How do you get a grip on a patch of protein that is greasy in the middle and charged around the edges? That was the problem posed by this site on a galectin from Lupinus, or possibly one domain of it. Strands and a neighboring helix offered nonpolar side chains to cover, while backbone groups and charged residues needed polar partners. The binder was a nanobody of 123 residues.

The target sequence: MAADEQVQVAVFAQTNLDTRIAFNTPLDITASAFKRDFERVHFTCLPNIGEIQVNGLMVKQKSCFYYLPDSLPLKYAFPGTRSTWFIHVEVRHLKNPCTSTKRK

The starting nanobody: QVQLVETGGGLVQAGGSLRLSCAASGSTSSIFAMGWFRQAPGKEREFVATIIWNLGFTYYADSVKGRFTISRDNGKNMVYLQMHSLKPEDTAIYYCAAVLYLRGGRGLGDPYWGQGTQVTVSS

Computed backbone of the complex, before any changes:
């Protein structure tokens, strides 16, 4: 499959822990896949915060926040071109601070 | 898969500078991020810095902010760690790491690690 050459989009994510991460993600990613990727991205960029779990994704439209369903391809939450996505991510700390040994 | 090779370690006096390099080879087109970790004797490996490969965003441990700079050369698949104002507490083996996208849009894989390079800061 040619999935490895997918178009990338810039993402600026802010969490309820007041962490902010800029990274790139495939244009065709679903909300559910983004949640799993963001958990790893957050730990990759800010490992001293510890592991987090994503509980929800939200976008701000006309001064309101909307939760995104897991099956939604994220590009449909960002109308227009595939330029830059601004997303709010609801997270919680996982209680086990010794989490880096499994995958890192 | 990728292979990572660190160079540039050595002995330096406190207050001095070193530049570490890491060369990535193999299936490098899928790199999401590269970074540096370090491990002093008897301590756990600790995060130093990460760079997001495509966009160049950088993230640092608090202990190194303002003293260390991570950078990349995408054309050569190289990542660098420029270290200034070195302290004895910076003495460690420094490891390069890379996180790659998995095939088929399955997100990010486990890190690949280099063999490490020794940095020793004398007082």
């Amino acid at each position: 499959m040619a999935a490895d050459e997918q178009v990338q989009v810039a993402v600026f994510a802010q969490t309820n822990l007041d962490t902010r991460i800029a990274f790139n993600t495939p244009l065709d990613i679903t909300a559910s896949a983004f949640k799993r990727d963001f958990e790893r991205v957050h730990f990759t960029c800010l490992p001293n915060i510890g592991e987090i779990q994503v509980n929800g994704l939200m976008v701000k439209q006309k001064s309101c926040f909307y939760y995104l369903p897991d099956s939604l391809p994220l590009k449909y939450a960002f109308p227009g071109t595939r330029s830059t996505w601004f997303i709010h991510v609801e997270v919680r700390h996982l209680k086990n601070p010794c989490t880096s040994t499994k995958r890192k | 898969q990728v292979q990572l090779v660190e160079t540039g370690g050595g002995l330096v006096q406190a207050g001095g500078s070193l530049r570490l390099s890491c060369a990535a080879s193999g299936s490098t087109s899928s790199i999401f991020a590269m970074g540096w970790f370090r491990q002093a004797p008897g301590k756990e490996r600790e995060f130093v810095a990460t760079i997001i490969w495509n966009l160049g965003f950088t993230y640092y441990a608090d202990s190194v902010k303002g003293r260390f700079t991570i950078s990349r050369d995408n054309g050569k698949n190289m990542v660098y760690l420029q270290m200034h104002s070195l302290k004895p507490e910076d003495t460690a083996i420094y490891y390069c790491a890379a996180v790659l996208y998995l095939r088929g849009g399955r997100g990010l894989g486990d890190p690949y690690w280099g063999q490490g390079t020794q940095v020793t800061v004398s007082s």

I'll number each chain sequentially, without an antibody numbering scheme. Every structure here, and every gain, loss or tie, was computed rather than measured.

At the outset, the nanobody's CDR2 loop lay along the target's strands, with Ile52, Leu55 and Phe57 supplying nonpolar contacts, and Thr50 hydrogen-bonded to the backbone of the target's Thr44. CDR1 and CDR3 reached the helix. In each round, a script made replacements in the current lead, initially this starting design, and the variant was compared with that lead.

## Round 1: Y59R+G107F

We began with Y59R+G107F. The binder's Tyr59 had rested against the target's Ile21 and Cys45 and hydrogen-bonded to the Ala22 backbone, while Gly107 only grazed the target's Asp37. The predicted outcome was a large loss. No reliable bound arrangement emerged, so there were no new contacts to inspect. Arginine may have suited that nonpolar patch poorly, or phenylalanine may have crowded the loop.

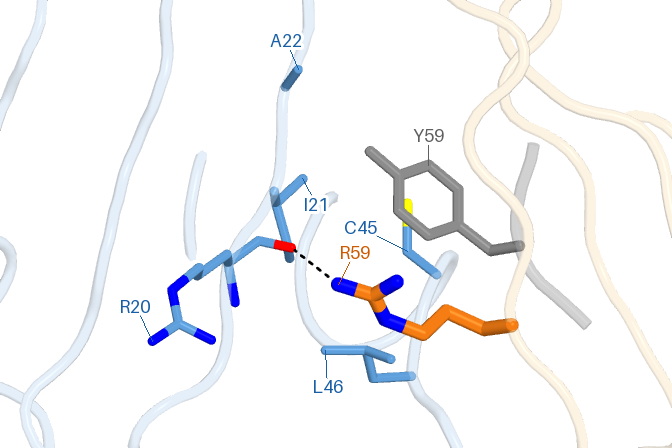
Y59R, with the old side chain gray, the new one orange, and the target's Arg20, Ile21, Ala22, Cys45 and Leu46 blue. The close-ups each come from a single predicted structure, whose polar contacts are dashed; some don't hold up in repeat predictions, and the text doesn't count them.

## Round 2: L102H+G107A+D110E

Next came L102H+G107A+D110E, all in CDR3. The binder's Leu102 and Asp110 had no lasting contacts, and Gly107 just brushed the target's Asp37. This variant showed much poorer predicted binding and could not be placed with confidence. The old contacts hardly explained that, although glycine allows backbone shapes that the loop might have needed.

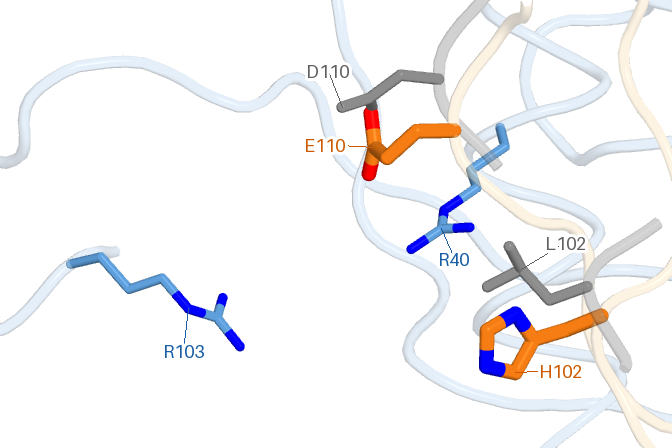
D110E and L102H, drawn with the target's Arg40 and Arg103.

## Round 3: Y59W+L108Q

Y59W+L108Q changed the tyrosine beside the target's Ile21, Ala22 and Cys45, and a leucine that lay against the target's Arg40 and hydrogen-bonded to it through its own backbone. When these were introduced, predicted binding declined sharply, leaving no trustworthy complex. Tryptophan lacks tyrosine's hydroxyl and glutamine is more polar than leucine, so either could have been responsible.

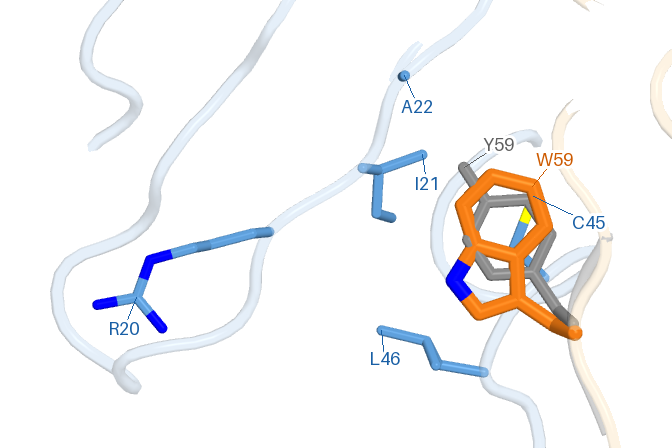
Y59W, laid onto the lead's pose, near the target's Ile21, Ala22 and Cys45.

## Round 4: F32Y+A33P+G105L

In F32Y+A33P+G105L, the main contact at stake was the binder's Phe32, which sat against the target's Phe23 and Val41. Ala33 and Gly105 only skimmed the target's Thr44 and Gln6, respectively. Here, modelled binding got far worse, and the docking became uncertain. Burying a hydroxyl could have been costly, as could restricting the loops with proline or the loss of glycine.

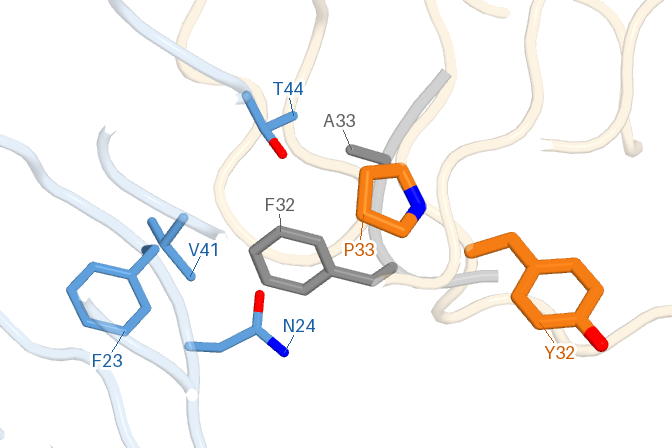
F32Y and A33P, laid onto the lead's pose, with the target's Phe23, Val41 and Thr44.

## Round 5: G104R+L108S+D110V

G104R+L108S+D110V replaced the leucine against the target's Arg40, plus two binder residues without steady partners. Applied to the current lead, it strongly disfavored predicted binding. With no dependable structure, I can only suggest that serine covered Arg40 less well, or that adding a positive charge and removing a negative one was unwelcome near that arginine.

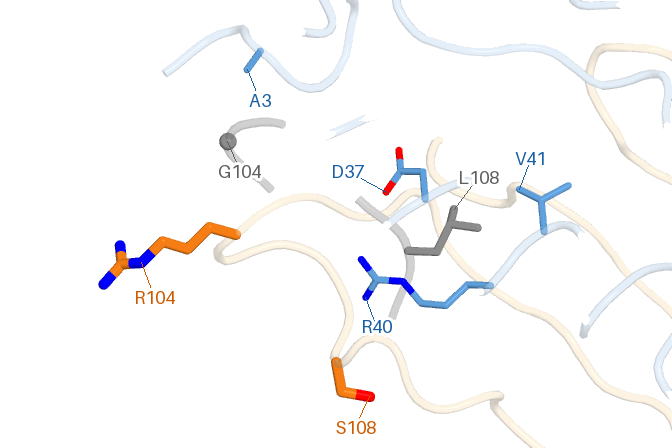
L108S and G104R, laid onto the lead's pose, with the target's Ala3, Asp37, Arg40 and Val41.

## Round 6: A33D+I52M+G107N

Then came A33D+I52M+G107N. The binder's Ile52 had leaned on the target's Phe23, while Ala33 and Gly107 lightly touched the target's Thr44 and Asp37. In the calculations, the combination appeared to compromise binding severely, and no convincing complex formed. One possibility was that aspartate brought a charge too close to the nonpolar center.

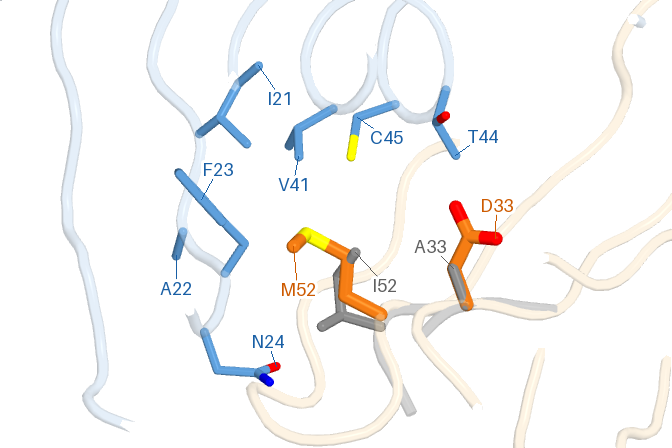
I52M and A33D, laid onto the lead's pose, with the target's Phe23, Val41, Thr44 and Cys45.

## Round 7: F32Y+I52H+D110E

F32Y+I52H+D110E changed the binder's Phe32 and Ile52, both in contact with the target's Phe23, along with the unpartnered Asp110. Against the current lead, the computed outcome was a heavy loss. The binder's placement was unresolved, but tyrosine and histidine both add polar atoms, which plausibly suited the surroundings of Phe23 poorly.

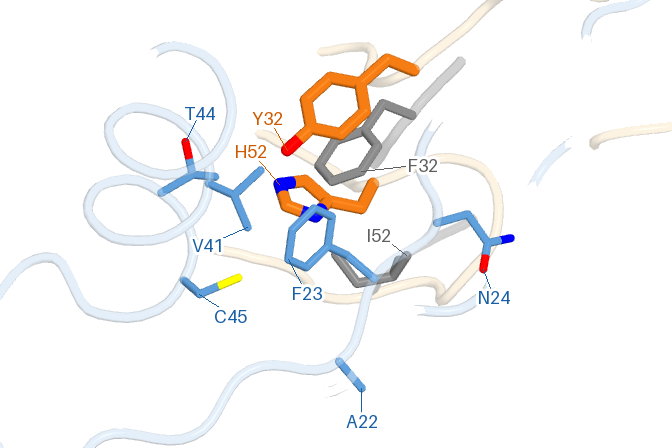
F32Y and I52H beside the target's Phe23, Val41 and Cys45.

## Round 8: N54I+L55Y+Y59H

N54I+L55Y+Y59H fell entirely within CDR2. Asn54 had touched the target's Asn24, Leu55 had covered the target's Ala10, Phe23 and Asn24, and Tyr59 had met the target's Ile21, Ala22 and Cys45. The variant showed far poorer modelled binding, without a credible docked structure. Changing so many shapes together may have spoiled the fit along the strands.

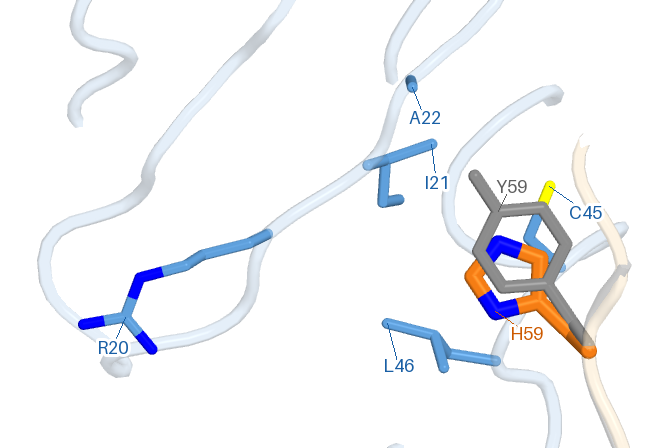
Y59H, laid onto the lead's pose, near the target's Ile21, Ala22 and Cys45.

## Round 9: Y59W+G107R+L108I

Y59W+G107R+L108I revisited the tyrosine on the target's Ile21 and Cys45, the glycine near its Asp37, and the leucine on its Arg40. Once these were introduced, expected binding declined steeply, and no arrangement was reliable. The larger ring or the lost glycine seemed likelier causes than the modest switch to isoleucine, but none was tested alone.

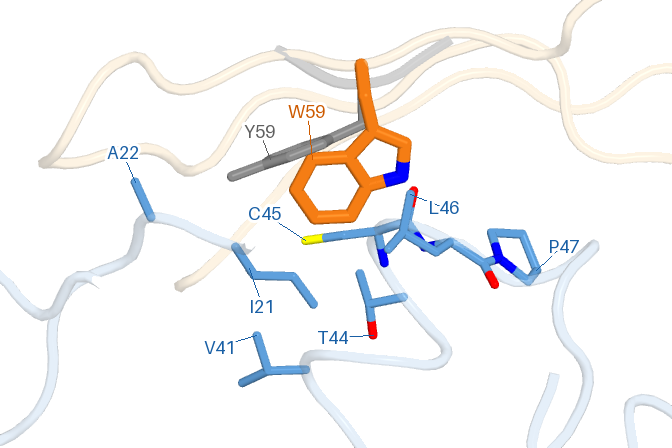
Y59W, laid onto the lead's pose, among the target's Ile21, Cys45, Leu46 and Pro47.

## Round 10: F32Y+L55Y+Y101N

With F32Y+L55Y+Y101N, two binder residues on the target's Phe23 changed, as did Tyr101, which had hydrogen-bonded to the target's Gln8 and Asn24, including the Asn24 backbone. For this set, predicted binding got much worse, and the complex was poorly defined. Asparagine was probably too short to reach tyrosine's partners, and the new hydroxyls may have added to the cost.

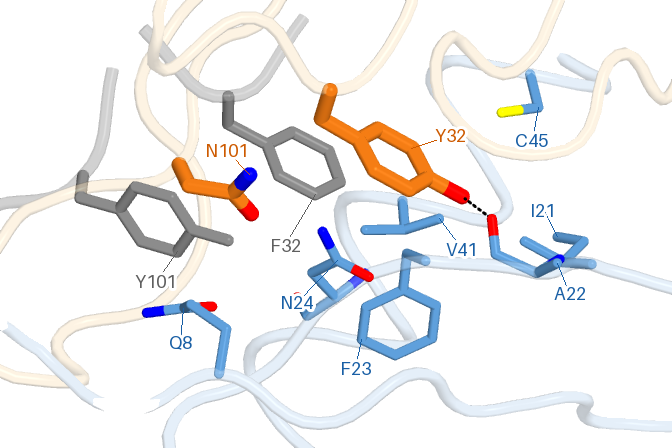
F32Y and Y101N with the target's Gln8, Phe23, Asn24 and Val41.

## Round 11: F32V+V99L

F32V+V99L shrank the binder residue that touched the target's Phe23 and Val41, and enlarged a CDR3 residue that had no steady contact. Applied to the current lead, the pair strongly favored predicted binding and was carried forward.

Val32 kept the contact with Phe23, while Leu99 took over Val41. Elsewhere, the binder's Thr50 gained the target's Cys45. Tyr59 picked up the target's Leu46 and shifted its hydrogen bond from the Ala22 backbone to that of Arg20. My reading is that two aliphatic side chains shared this surface better than one large ring had covered it, though the credit belonged to the pair.

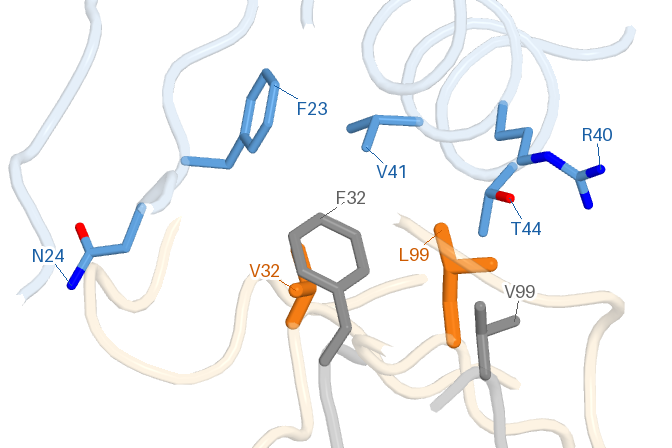
F32V and V99L with the target's Phe23, Val41 and Thr44.

## Round 12: F57W+Y101T+D110R

F57W+Y101T+D110R was made in the new lead. There, Phe57 lay on the target's Phe12 and Ala22, and Tyr101 bonded to the target's Asn24 backbone while resting on Thr25 and Pro26. Asp110 now formed a salt bridge with the target's Arg40. By the model's estimate, these replacements appeared to compromise binding badly, yielding no secure placement. Charge reversal opposite Arg40 was an obvious suspect, alongside the altered rings.

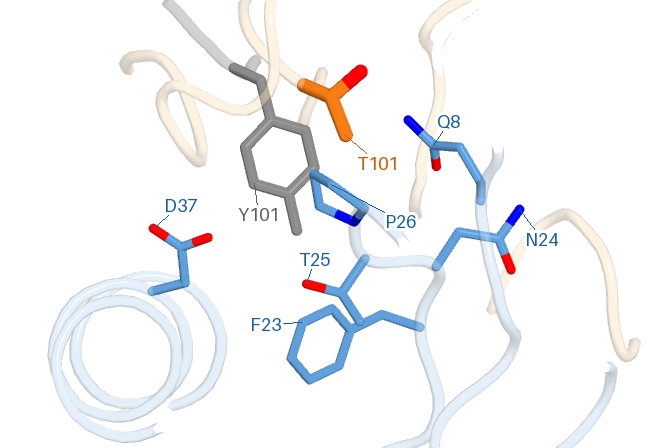
Y101T near the target's Asn24, Thr25 and Pro26.

## Round 13: F57L+Y59I

F57L+Y59I exchanged the binder's ring on the target's Phe12 and Ala22, and its ring on the target's Ile21, Cys45 and Leu46. The predicted outcome was a major loss, with no well-defined complex. Both newcomers were hydrophobic, so greasiness alone seemed insufficient. Flat ring surfaces, or Tyr59's bond to the target's Arg20 backbone, probably mattered.

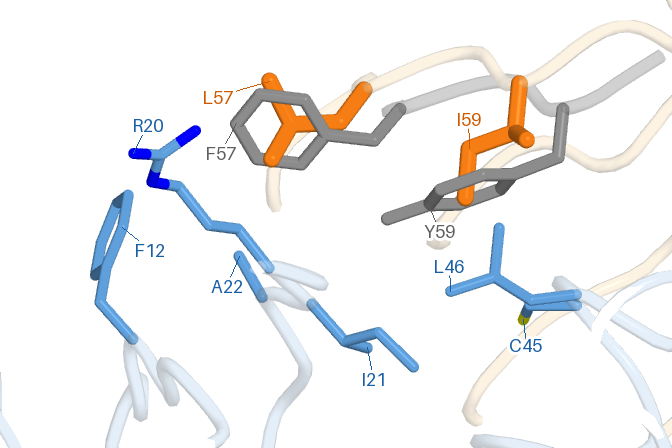
Y59I and F57L with the target's Phe12, Arg20, Ile21, Ala22, Cys45 and Leu46.

## Round 14: Y59A+Y101M+D110N

Y59A+Y101M+D110N replaced the tyrosines bonded to the target's backbone at Arg20 and Asn24, and the aspartate paired with its Arg40. The variant showed much poorer computed binding and could not be docked reliably. Removing both hydroxyls and the charge likely stripped away several polar anchors at once.

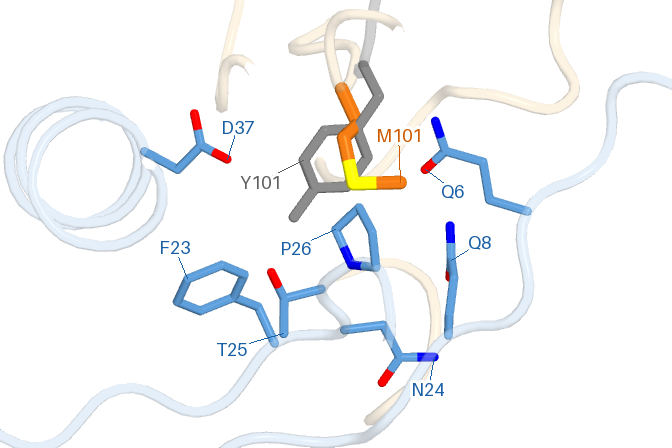
Y101M, laid onto the lead's pose, near the target's Asn24, Thr25 and Pro26.

## Round 15: L102F+R103S

L102F+R103S changed two CDR3 residues that had no persistent contact with the target. When they were introduced, predicted binding declined, so the current lead stayed. Neither new residue found a steady partner, although the binder's Tyr101 gained a hydrogen bond to the target's Thr25. The contacts did not explain this loss.

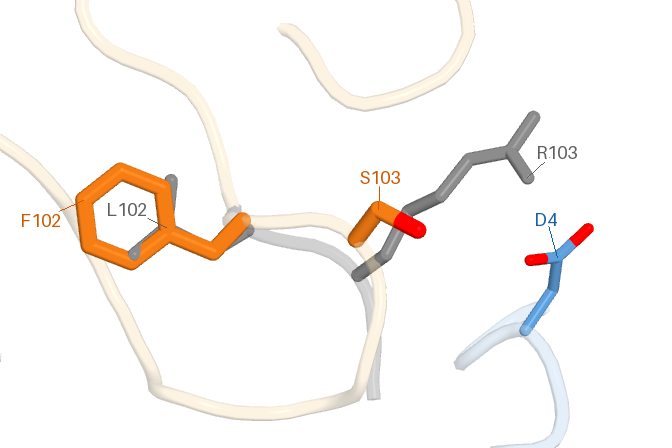
R103S and L102F, drawn with the target's Asp4.

## Round 16: N54S+Y101N+L108F

In N54S+Y101N+L108F, the outgoing Asn54 had only grazed the target's Gln8 and Asn24, and Tyr101 had engaged the target's Asn24, Thr25 and Pro26. Leu108 had lain against the target's Asp37 and Arg40, bonding to both through its own backbone. This time, modelled binding got far worse, with no believable complex. Losing tyrosine's reach, or wedging a ring against the helix, could have accounted for it.

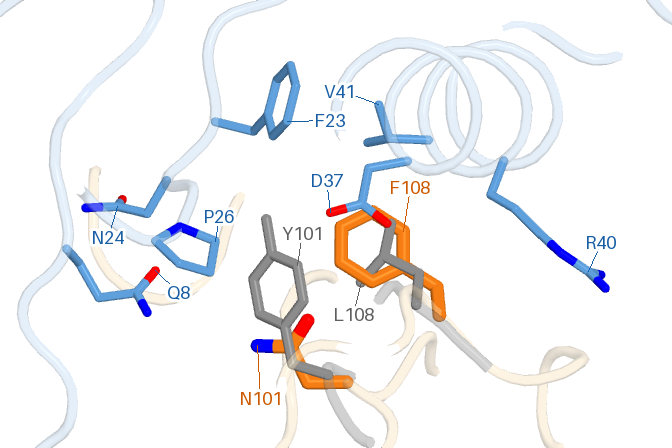
L108F and Y101N with the target's Asn24, Pro26, Asp37 and Arg40.

## Round 17: N54Q+L99I+L108I

N54Q+L99I+L108I lengthened the residue that brushed the target's Gln8 and Asn24, and reshaped the leucines on its Val41 and on its Asp37 and Arg40. Applied to the current lead, the set favored predicted binding and was kept.

Gln54 settled against Asn24, and Ile99 touched the target's Thr44 as well as Val41. Ile108 preserved leucine's contacts and backbone bonds. Extra reach and different branching may have tightened the fit, though no replacement was isolated. Since L108I had also appeared in round 9, that earlier loss probably reflected its companions or the different lead.

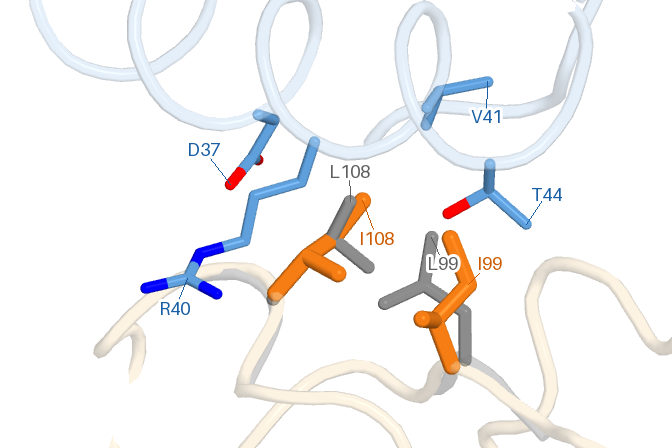
L108I and L99I with the target's Asp37, Arg40, Val41 and Thr44.

## What this target wanted

That last variant was the best overall, differing from the start by F32V+N54Q+V99I+L108I. Its predicted binding was far better than the starting design's, although confidence in the modelled interface was only moderate.

The final nanobody: QVQLVETGGGLVQAGGSLRLSCAASGSTSSIVAMGWFRQAPGKEREFVATIIWQLGFTYYADSVKGRFTISRDNGKNMVYLQMHSLKPEDTAIYYCAAILYLRGGRGIGDPYWGQGTQVTVSS

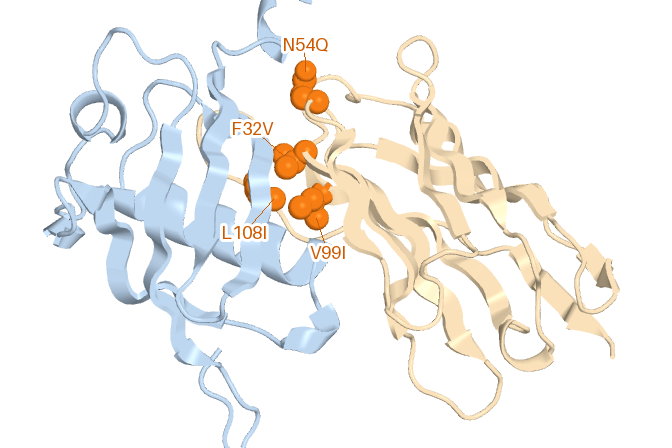
The whole final complex, with the target pale blue, the binder pale orange, and side chains that differ from the start as orange spheres.

So what should you take away? The predictions favored aliphatic side chains at the center: the binder's Val32, Ile52 and Leu55 around the target's Phe23, and Ile99 on its Val41 and Thr44. Around them, they favored keeping rings, with Phe57 on the target's Phe12 and Ala22, and Tyr59 and Tyr101 combining packing with hydrogen bonds to the target's backbone. The binder's Phe47 and Thr50, never varied, held the target's Pro47 and Thr44, while Gln54 reached its Asn24.

At the charged edge, the best model placed the binder's aliphatic Ile108 against the target's Asp37 and Arg40, with backbone bonds from Ile108 and Gly109 to Arg40. Salt bridges joined the binder's Asp110 to that same arginine and the binder's Arg103 to the target's Asp4.

The predictions argued against adding polar groups around the target's Phe23, and against replacing the binder's Phe57, Tyr59, Tyr101, Gly107 or Asp110. Those warnings all came from combined replacements, so no single change was proven responsible. What the predictions favored was modest reshaping of the packing, with the rings and polar anchors left in place.